# Fitting a minibinder to a Bacillus heme-degrading monooxygenase

A phenylalanine on one helix of the heme-degrading monooxygenase from Bacillus offers a binder an aromatic ring to build around. The same site includes a lysine-bearing loop and a stretch of beta strand. Here a three-helix minibinder of 68 residues is edited against that surface.

Target sequence: MIIVNNQVRVEKGSADHLVKRFNKQGQVEFMEGFLGMEVWVTQQTTDYDEVTIHTRWNRKEDFVNWTKSQAFGDAHAHGKAKPEGLLKNKITYYEVQVTRPALQKKKA

Starting binder: SSPGHSFWRDLDELVRELVRELGYRISERDAARKVRSLWFRMLEAGEDGSYYDYMEEALRRVREEYAQ

The predicted pose of the binder on its target:
Amino acid sequence: MIIVNNQVRVEKGSADHLVKRFNKQGQVEFMEGFLGMEVWVTQQTTDYDEVTIHTRWNRKEDFVNWTKSQAFGDAHAHGKAKPEGLLKNKITYYEVQVTRPALQKKKA
Amino acid sequence: SSPGHSFWRDLDELVRELVRELGYRISERDAARKVRSLWFRMLEAGEDGSYYDYMEEALRRVREEYAQ
């Protein structure tokens, strides 16, 4: 399992605006190999806001195939220029080695 | 986003403009292939920047390669 984190720095006070773009189901949820996503807001920043778009995939190729798709193209249709308010981006790939899901105790 | 726009359609329009600026020293097809190849290399390497920064840098590199 591969995790792709797109860490986005935006102008202070702008995190809510970015987060709201993800309130509705998109097209990425139907892509082959997609395992889920979350949107994170960093709690310890002072001079900027930071939002992480966290996605999980079976394989890195599945993520790359999504970037080639119409679903990606439609979701990132911001014209010919970088969207305003973006300060910095970093995309980082992680290979998941161990997963430990939460369990529930049965009533005796 | 606006109807009829997509990231890839916008990129192809920018490539068309670039080829015109370069006086057609490279074909649209070849320029598009080079720009997209650079874009995906930056993506897979995890270079700093957004998807849009990769697009700008890819266009800049092709412009420099064919500029005179």

That phenylalanine is the target's Phe72, and the binder meets it with Phe7, Trp8, Trp39 and Tyr51. Acidic residues on the binder's first helix face target Lys80, while the loop between its second and third helices runs along target Asn89 and Lys90.

Nothing here is measured: the structures are predicted, and each effect comes from comparing computed interfaces. Every step edits the best design so far, called the reference.

## 1. What do W8E and D53N do?

They are predicted to destabilize the complex severely. In the reference, binder Trp8 lies against target Thr67, Lys68 and Phe72 and hydrogen bonds to the Thr67 backbone, while binder Asp53 forms a salt bridge with target Lys82. The variant has no reliable placement, plausibly because glutamate cannot replace the indole ring and asparagine lacks the charge.

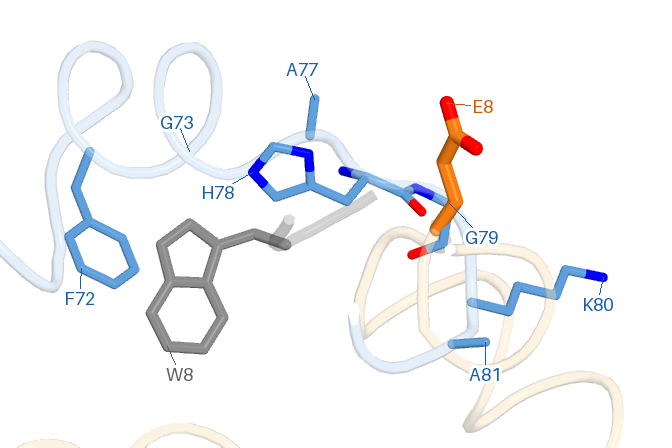
W8E overlaid on the reference pose near target Phe72 and Gly73, with the old side chain gray, the new one orange and target residues blue. Only one of the repeated predictions is pictured each time, with dashes for its possible hydrogen bonds; the description keeps to bonds found in a majority of the models.

## 2. How do F7Y and Y51K fare?

This variant is predicted to bind far worse. Binder Phe7 and Tyr51 both touch target Phe72 and His76, and Tyr51 also reaches target Ile91. The edits add a hydroxyl and a positive charge to this largely nonpolar cluster, and either could explain why the model cannot settle on a pose.

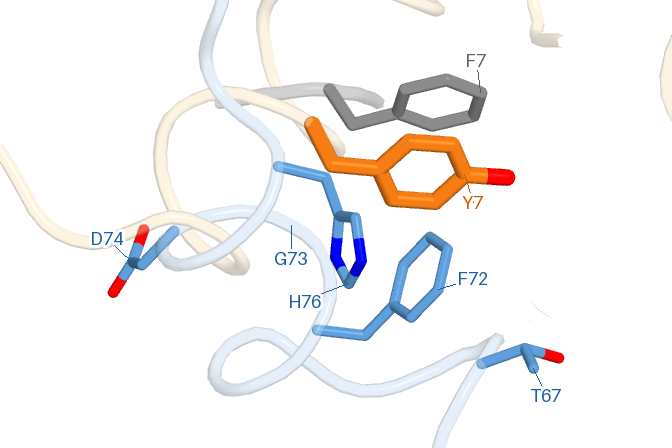
F7Y overlaid on the reference pose beside target Phe72, Gly73 and His76.

## 3. What about L43V with Y51N?

The pair is predicted to be strongly deleterious. Binder Leu43, on the second helix, rests on target Phe63 and Thr67 and makes a backbone hydrogen bond to target Tyr93. Valine is shorter, and asparagine cannot cover what the Tyr51 ring covers. No dependable pose emerges, so lost packing is only an inference.

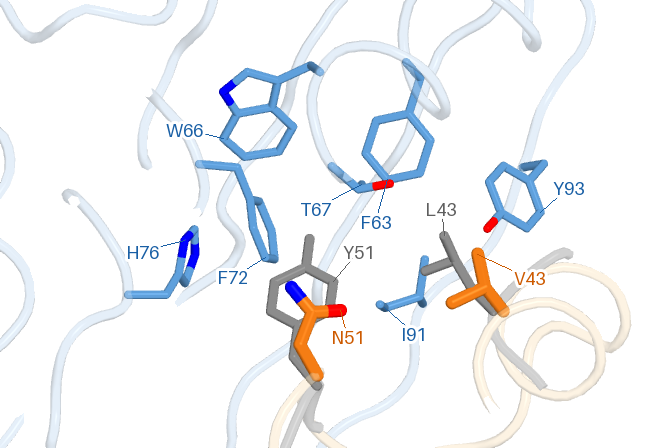
Y51N and L43V overlaid on the reference pose among target Phe63, Phe72 and Ile91.

## 4. What happens with E44K and Y52W?

The design is predicted to bind better, and it becomes the reference. Binder Lys44 keeps the backbone hydrogen bond to target Lys60 and adds contact with target Val64, which suits lysine's long carbon chain.

On the third helix, Trp52 stays against target His76 and Lys82 and picks up Ala81. It gives up the tyrosine's hydrogen bond to the His76 backbone and its contacts with target His78 and Pro83. The broader ring may compensate, but the gain cannot be assigned to either edit.

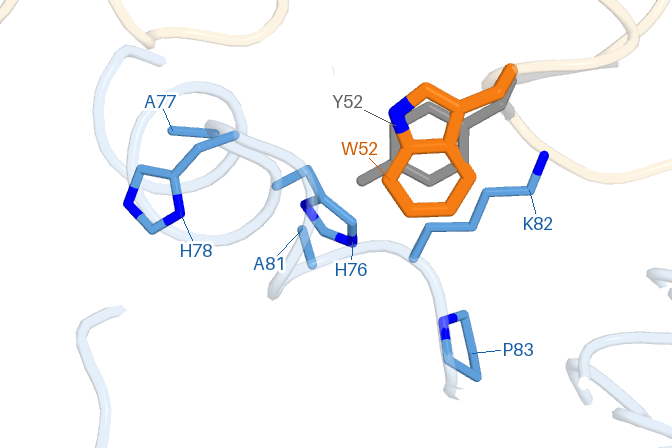
Y52W beside target His76, Ala81 and Lys82.

## 5. Where do F40Y and Y54D lead?

By the model, binding becomes far less likely. Binder Phe40, on the second helix, sits against target Val64 and Lys68, whereas binder Tyr54 only grazes target Ile91. The variant's position is uncertain. The added hydroxyl may fit poorly, or aspartate may unsettle the binder's own third helix.

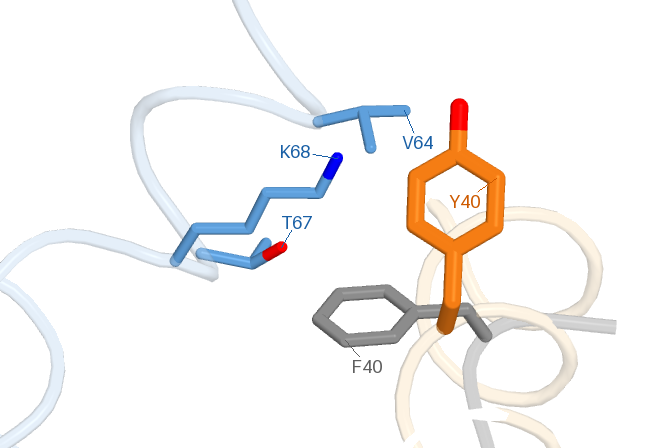
F40Y overlaid on the reference pose near target Val64, Thr67 and Lys68.

## 6. And if F40Y comes with G49A?

A large destabilization is predicted. Binder Tyr40 keeps contact with target Lys68 but loses Val64. In the binder's loop, Ala49 retains glycine's backbone hydrogen bond with target Asn89, and Asp48 gains a salt bridge with target Lys88. That gain apparently cannot offset poorer packing or possible strain in the loop.

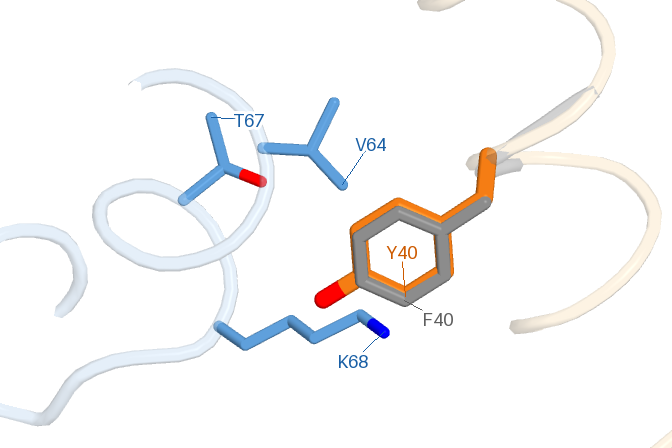
F40Y beside target Val64, Thr67 and Lys68.

## 7. What is the effect of F7I and F40I?

Together they are predicted to be highly deleterious. Binder Ile7 still touches target Phe72, Gly73 and His76 and keeps its backbone bond with Gly73, and binder Ile40 still meets target Val64 and Lys68. Binder Trp8 does lose its hydrogen bond to target Thr67, but the contacts hardly explain so large a drop. Branched side chains may fit less snugly than flat rings.

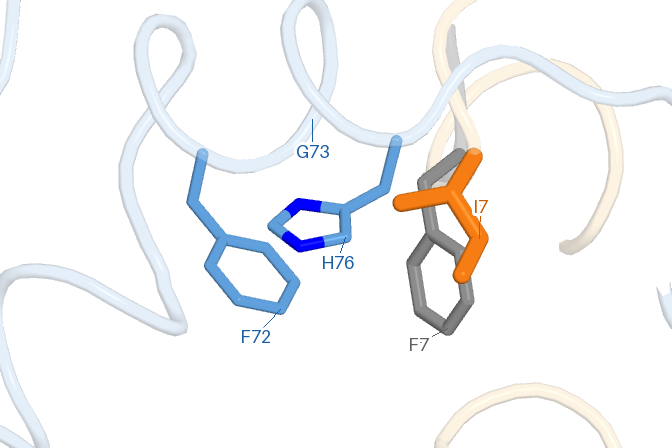
F7I against target Phe72, Gly73 and His76.

## 8. How does F40I combine with Y54D?

The combination is predicted to bind much worse. It removes the binder's ring over target Val64 and Lys68 and puts a charge where Tyr54 skims target Ile91, leaving no trustworthy pose. Both edits have appeared in other losing pairs, but neither has been tested alone.

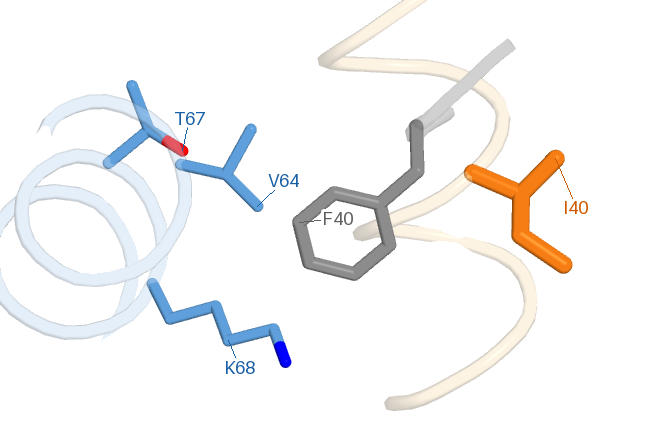
F40I near target Val64, Thr67 and Lys68.

## 9. What follows from G49H and Y51N?

The model makes this variant far less likely to bind. Histidine adds bulk where binder Gly49 pairs with the backbone of target Asn89, and asparagine removes the ring that touches target Phe72, His76 and Ile91. As with the earlier replacements of Tyr51, no clear pose remains, which suggests that the ring matters.

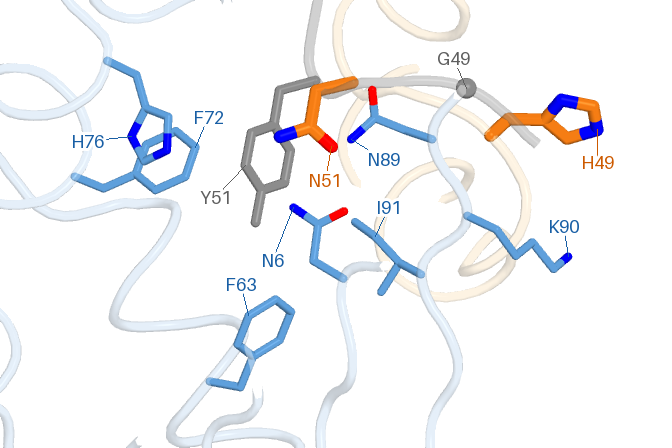
Y51N and G49H overlaid on the reference pose near target Phe72, Asn89 and Ile91.

## 10. What do W8R and K44Q change?

They are predicted to destabilize the complex greatly. At stake are binder Trp8's contacts with target Thr67 and Phe72 and binder Lys44's with target Val64, and the variant cannot be placed reliably. Both charges at position 8 have now accompanied large losses, so the missing indole is a plausible common cause.

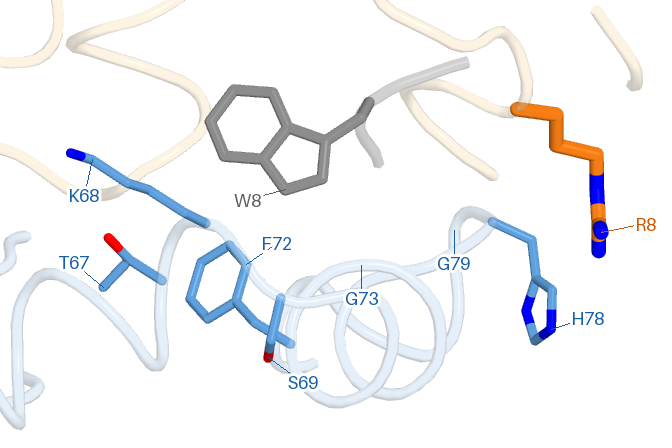
W8R overlaid on the reference pose near target Thr67, Lys68 and Phe72.

## 11. How does the loop respond to E47P and D48P?

The predicted effect is strongly deleterious. Binder Pro47 only brushes target Lys90, as the glutamate does, but Pro48 forfeits the salt bridge with that lysine. The binder also shifts, and its Phe40 and Lys44 both leave target Val64. Adjacent prolines restrict the backbone, which may be how a loop edit disturbs the neighboring helix.

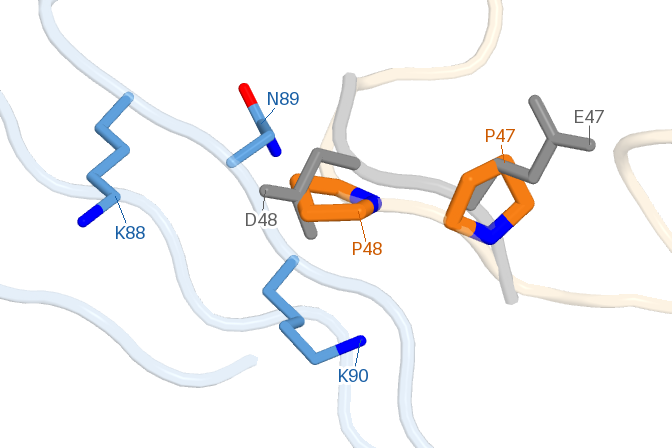
D48P and E47P alongside target Lys88, Asn89 and Lys90.

## 12. What comes of G46Q and G49E?

Predicted binding is far worse. Both binder glycines work through backbone hydrogen bonds, Gly46 with target Lys90 and Gly49 with target Asn89, and the variant finds no convincing pose. Glycine can adopt angles that other residues resist, and the loop may need that freedom to follow the strand.

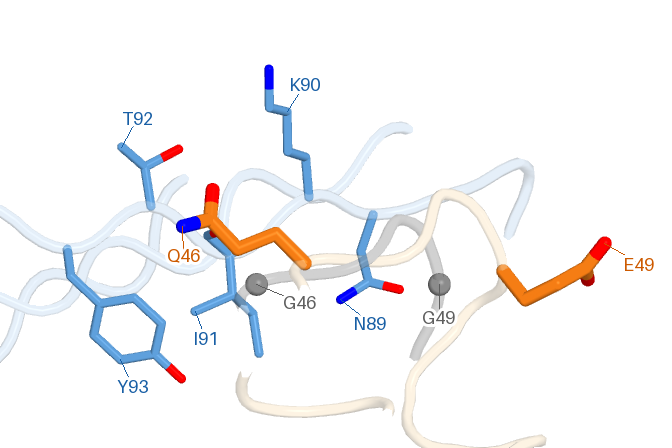
G46Q and G49E along target Asn89 to Tyr93.

## 13. What if F40E, L43M, D48E and G49V arrive together?

This set is much less likely to bind, by the model. Glutamate puts a charge where binder Phe40 covers target Val64, and valine adds branching at the loop's contact with target Asn89. The other edits are milder, preserving hydrophobic character near target Phe63 and negative charge near target Lys90. The pose is unresolved, and their separate effects are unknown.

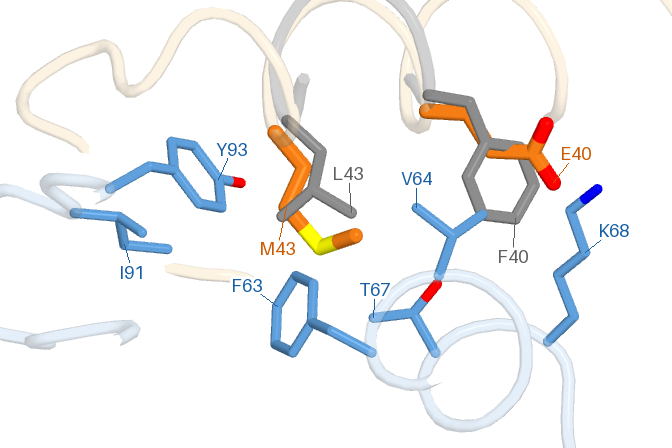
L43M and F40E near target Phe63, Val64 and Thr67.

## 14. How do S6N and G49A compare with the reference?

They are predicted to be severely deleterious. Binder Ser6, just before the first helix, touches target Gly73, and binder Gly49 bonds with target Asn89, but the variant gives no firm pose to compare. G49A also features in step 6, hinting that even a methyl group may be costly there.

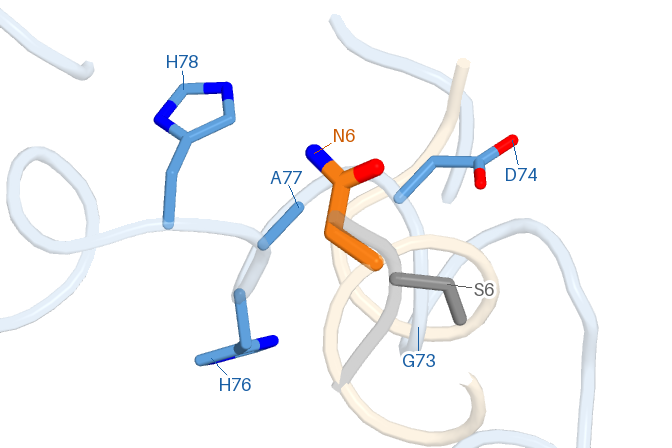
S6N overlaid on the reference pose near target Gly73 and Asp74.

## 15. And S6N with L14E?

This pair is predicted to stabilize the complex, and both edits carry forward. Binder Asn6 stays on target Gly73, and its longer side chain adds a hydrogen bond to target Asp74. On the first helix, Leu14 has no consistent target contact in the reference, whereas Glu14 lies against target Lys80 and forms a salt bridge with it.

Either polar contact could contribute. Since asparagine is tolerated here, G49A looks the likelier cause of the previous loss.

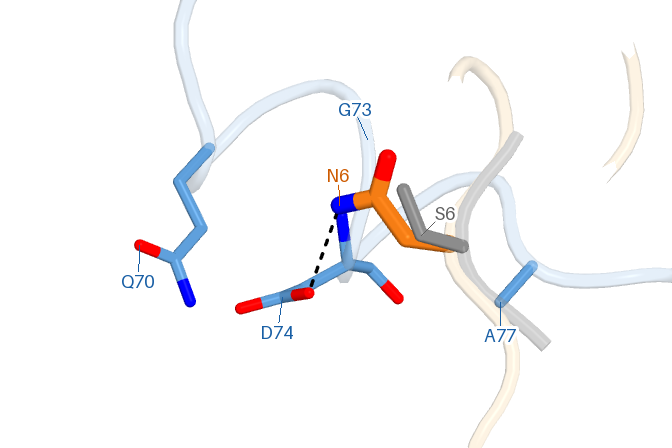
S6N beside target Gln70, Gly73 and Asp74.

## 16. What results from N6Y, E17D, F40I and G49P?

The variant is predicted to bind far worse. It replaces the amide that bonds to target Asp74, shortens the acid that reaches target Lys80 and removes the ring on target Val64. Proline also stiffens the loop and removes a backbone NH opposite target Asn89. With no credible pose, any of these could be responsible.

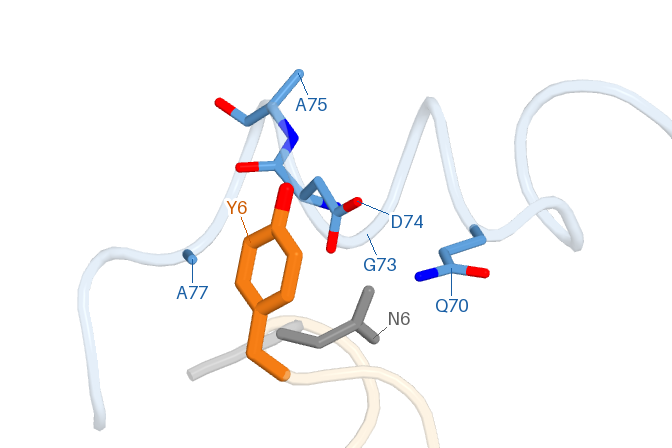
N6Y overlaid on the reference pose near target Gln70, Gly73 and Asp74.

## 17. What do H5R, R41E, E47V and M55R bring?

The set is predicted to be beneficial and becomes the new reference. On the binder's third helix, Met55 has no lasting target contact, but Arg55, a long hydrogen bond donor, reaches the backbone of target Gly79. Binder Arg5 lightly touches target Asp74 and Ala77 through Gly79, where histidine grazes only Ala77. Position 41 stays out of steady contact, and Val47 drops a faint contact with target Lys90.

Elsewhere, binder Trp52 gains target Leu86 and loses His78, a contact it has regained since step 4, and binder Glu14 loses its salt bridge. The Arg55 bond is an appealing explanation, though no variant isolates it.

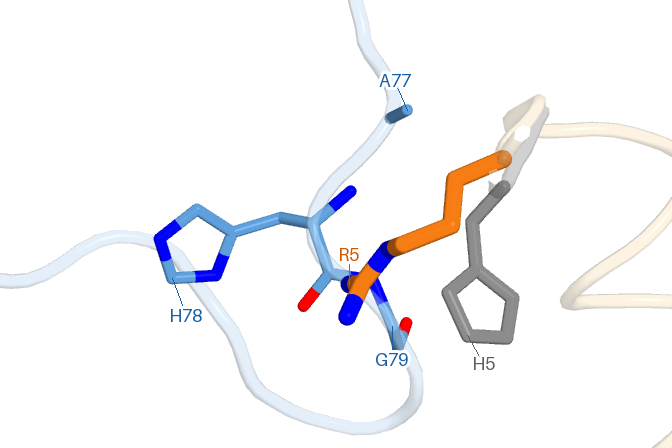
H5R near target Ala77, His78 and Gly79.

## 18. Where do R5Y and D10S take the design?

It is predicted to bind worse. Binder Tyr5 remains peripheral. Binder Ser10 still touches target Gly79 but lacks aspartate's hydrogen bond to that backbone, and binder Arg55 loses its own bond there. Binder Trp52 meanwhile trades target Leu86 for His78 and Ala81. A looser hold on the target's loop may account for the decline.

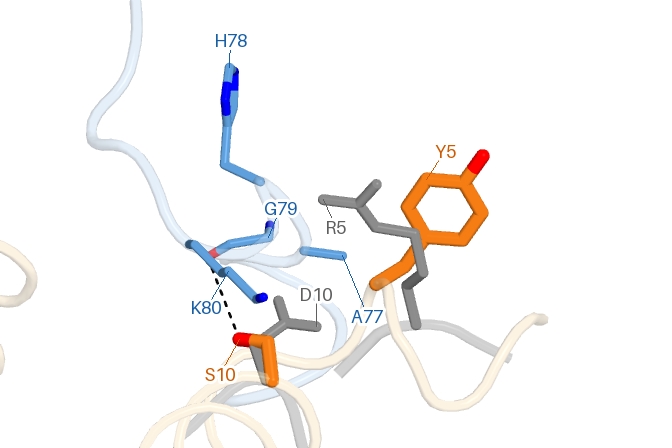
R5Y and D10S beside target Ala77 to Lys80.

## 19. How do D10E and G49P turn out?

A severe destabilization of the complex is predicted. Glutamate keeps the charge of binder Asp10 but may be too long for its bond to target Gly79, while proline could disrupt the backbone pairing with target Asn89. The model offers no secure pose, and the reference stands.

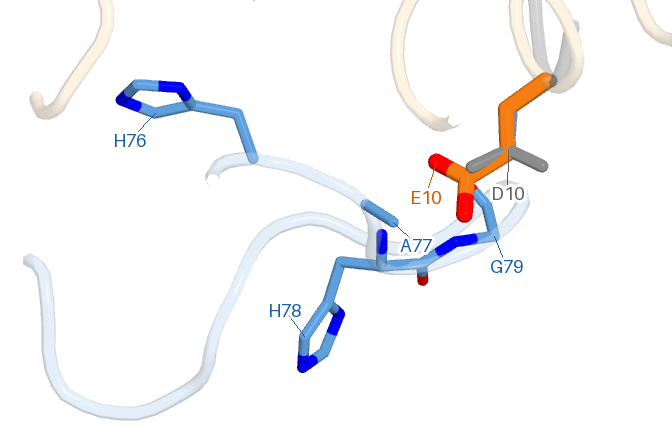
D10E overlaid on the reference pose near target His78 and Gly79.

## What does this target want from a binder?

The best design is the one from step 17, which is predicted to bind far better than the start and has a confidently modelled interface. It carries H5R, S6N, L14E, R41E, E44K, E47V, Y52W and M55R.

Final binder: SSPGRNFWRDLDEEVRELVRELGYRISERDAARKVRSLWFEMLKAGVDGSYWDYREEALRRVREEYAQ

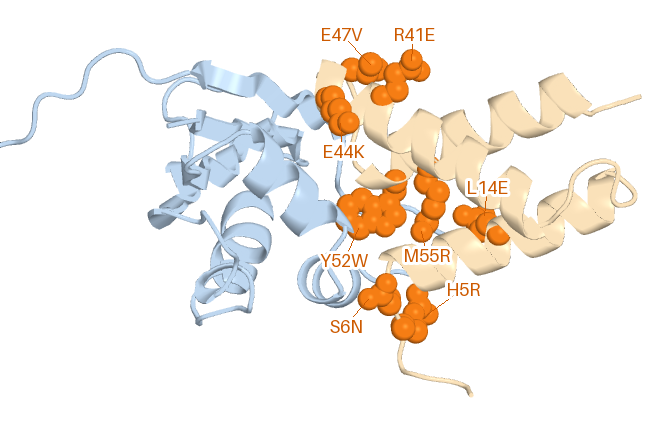
The final complex, with the target pale blue, the binder pale orange and side chains that differ from the start as orange spheres.

Edits always come in groups here, so lessons about single positions are inferences. The predictions favor keeping the binder's aromatic Phe7, Trp8, Trp39 and Tyr51 around target Phe72, although Trp39 is never varied. They also favor binder Phe40 and Leu43 on the helical patch formed by target Phe63, Val64, Thr67 and Lys68. Along the target's strand, they favor glycines at binder positions 46 and 49, with Asp48 facing target Lys90.

The predicted gains come around the rim. The favored designs have binder Asn6 toward target Asp74, Lys44 over target Val64 and a large ring at position 52 beside target His76 and Lys82. Binder Asp10 and Arg55 bond to the backbone of target Gly79, and acids at binder positions 14, 17 and 53 face target Lys80 and Lys82.

The predictions disfavor charged or small polar residues in the aromatic cluster, even modest replacements of Phe40, and prolines or lost glycines in the binder's loop along the strand.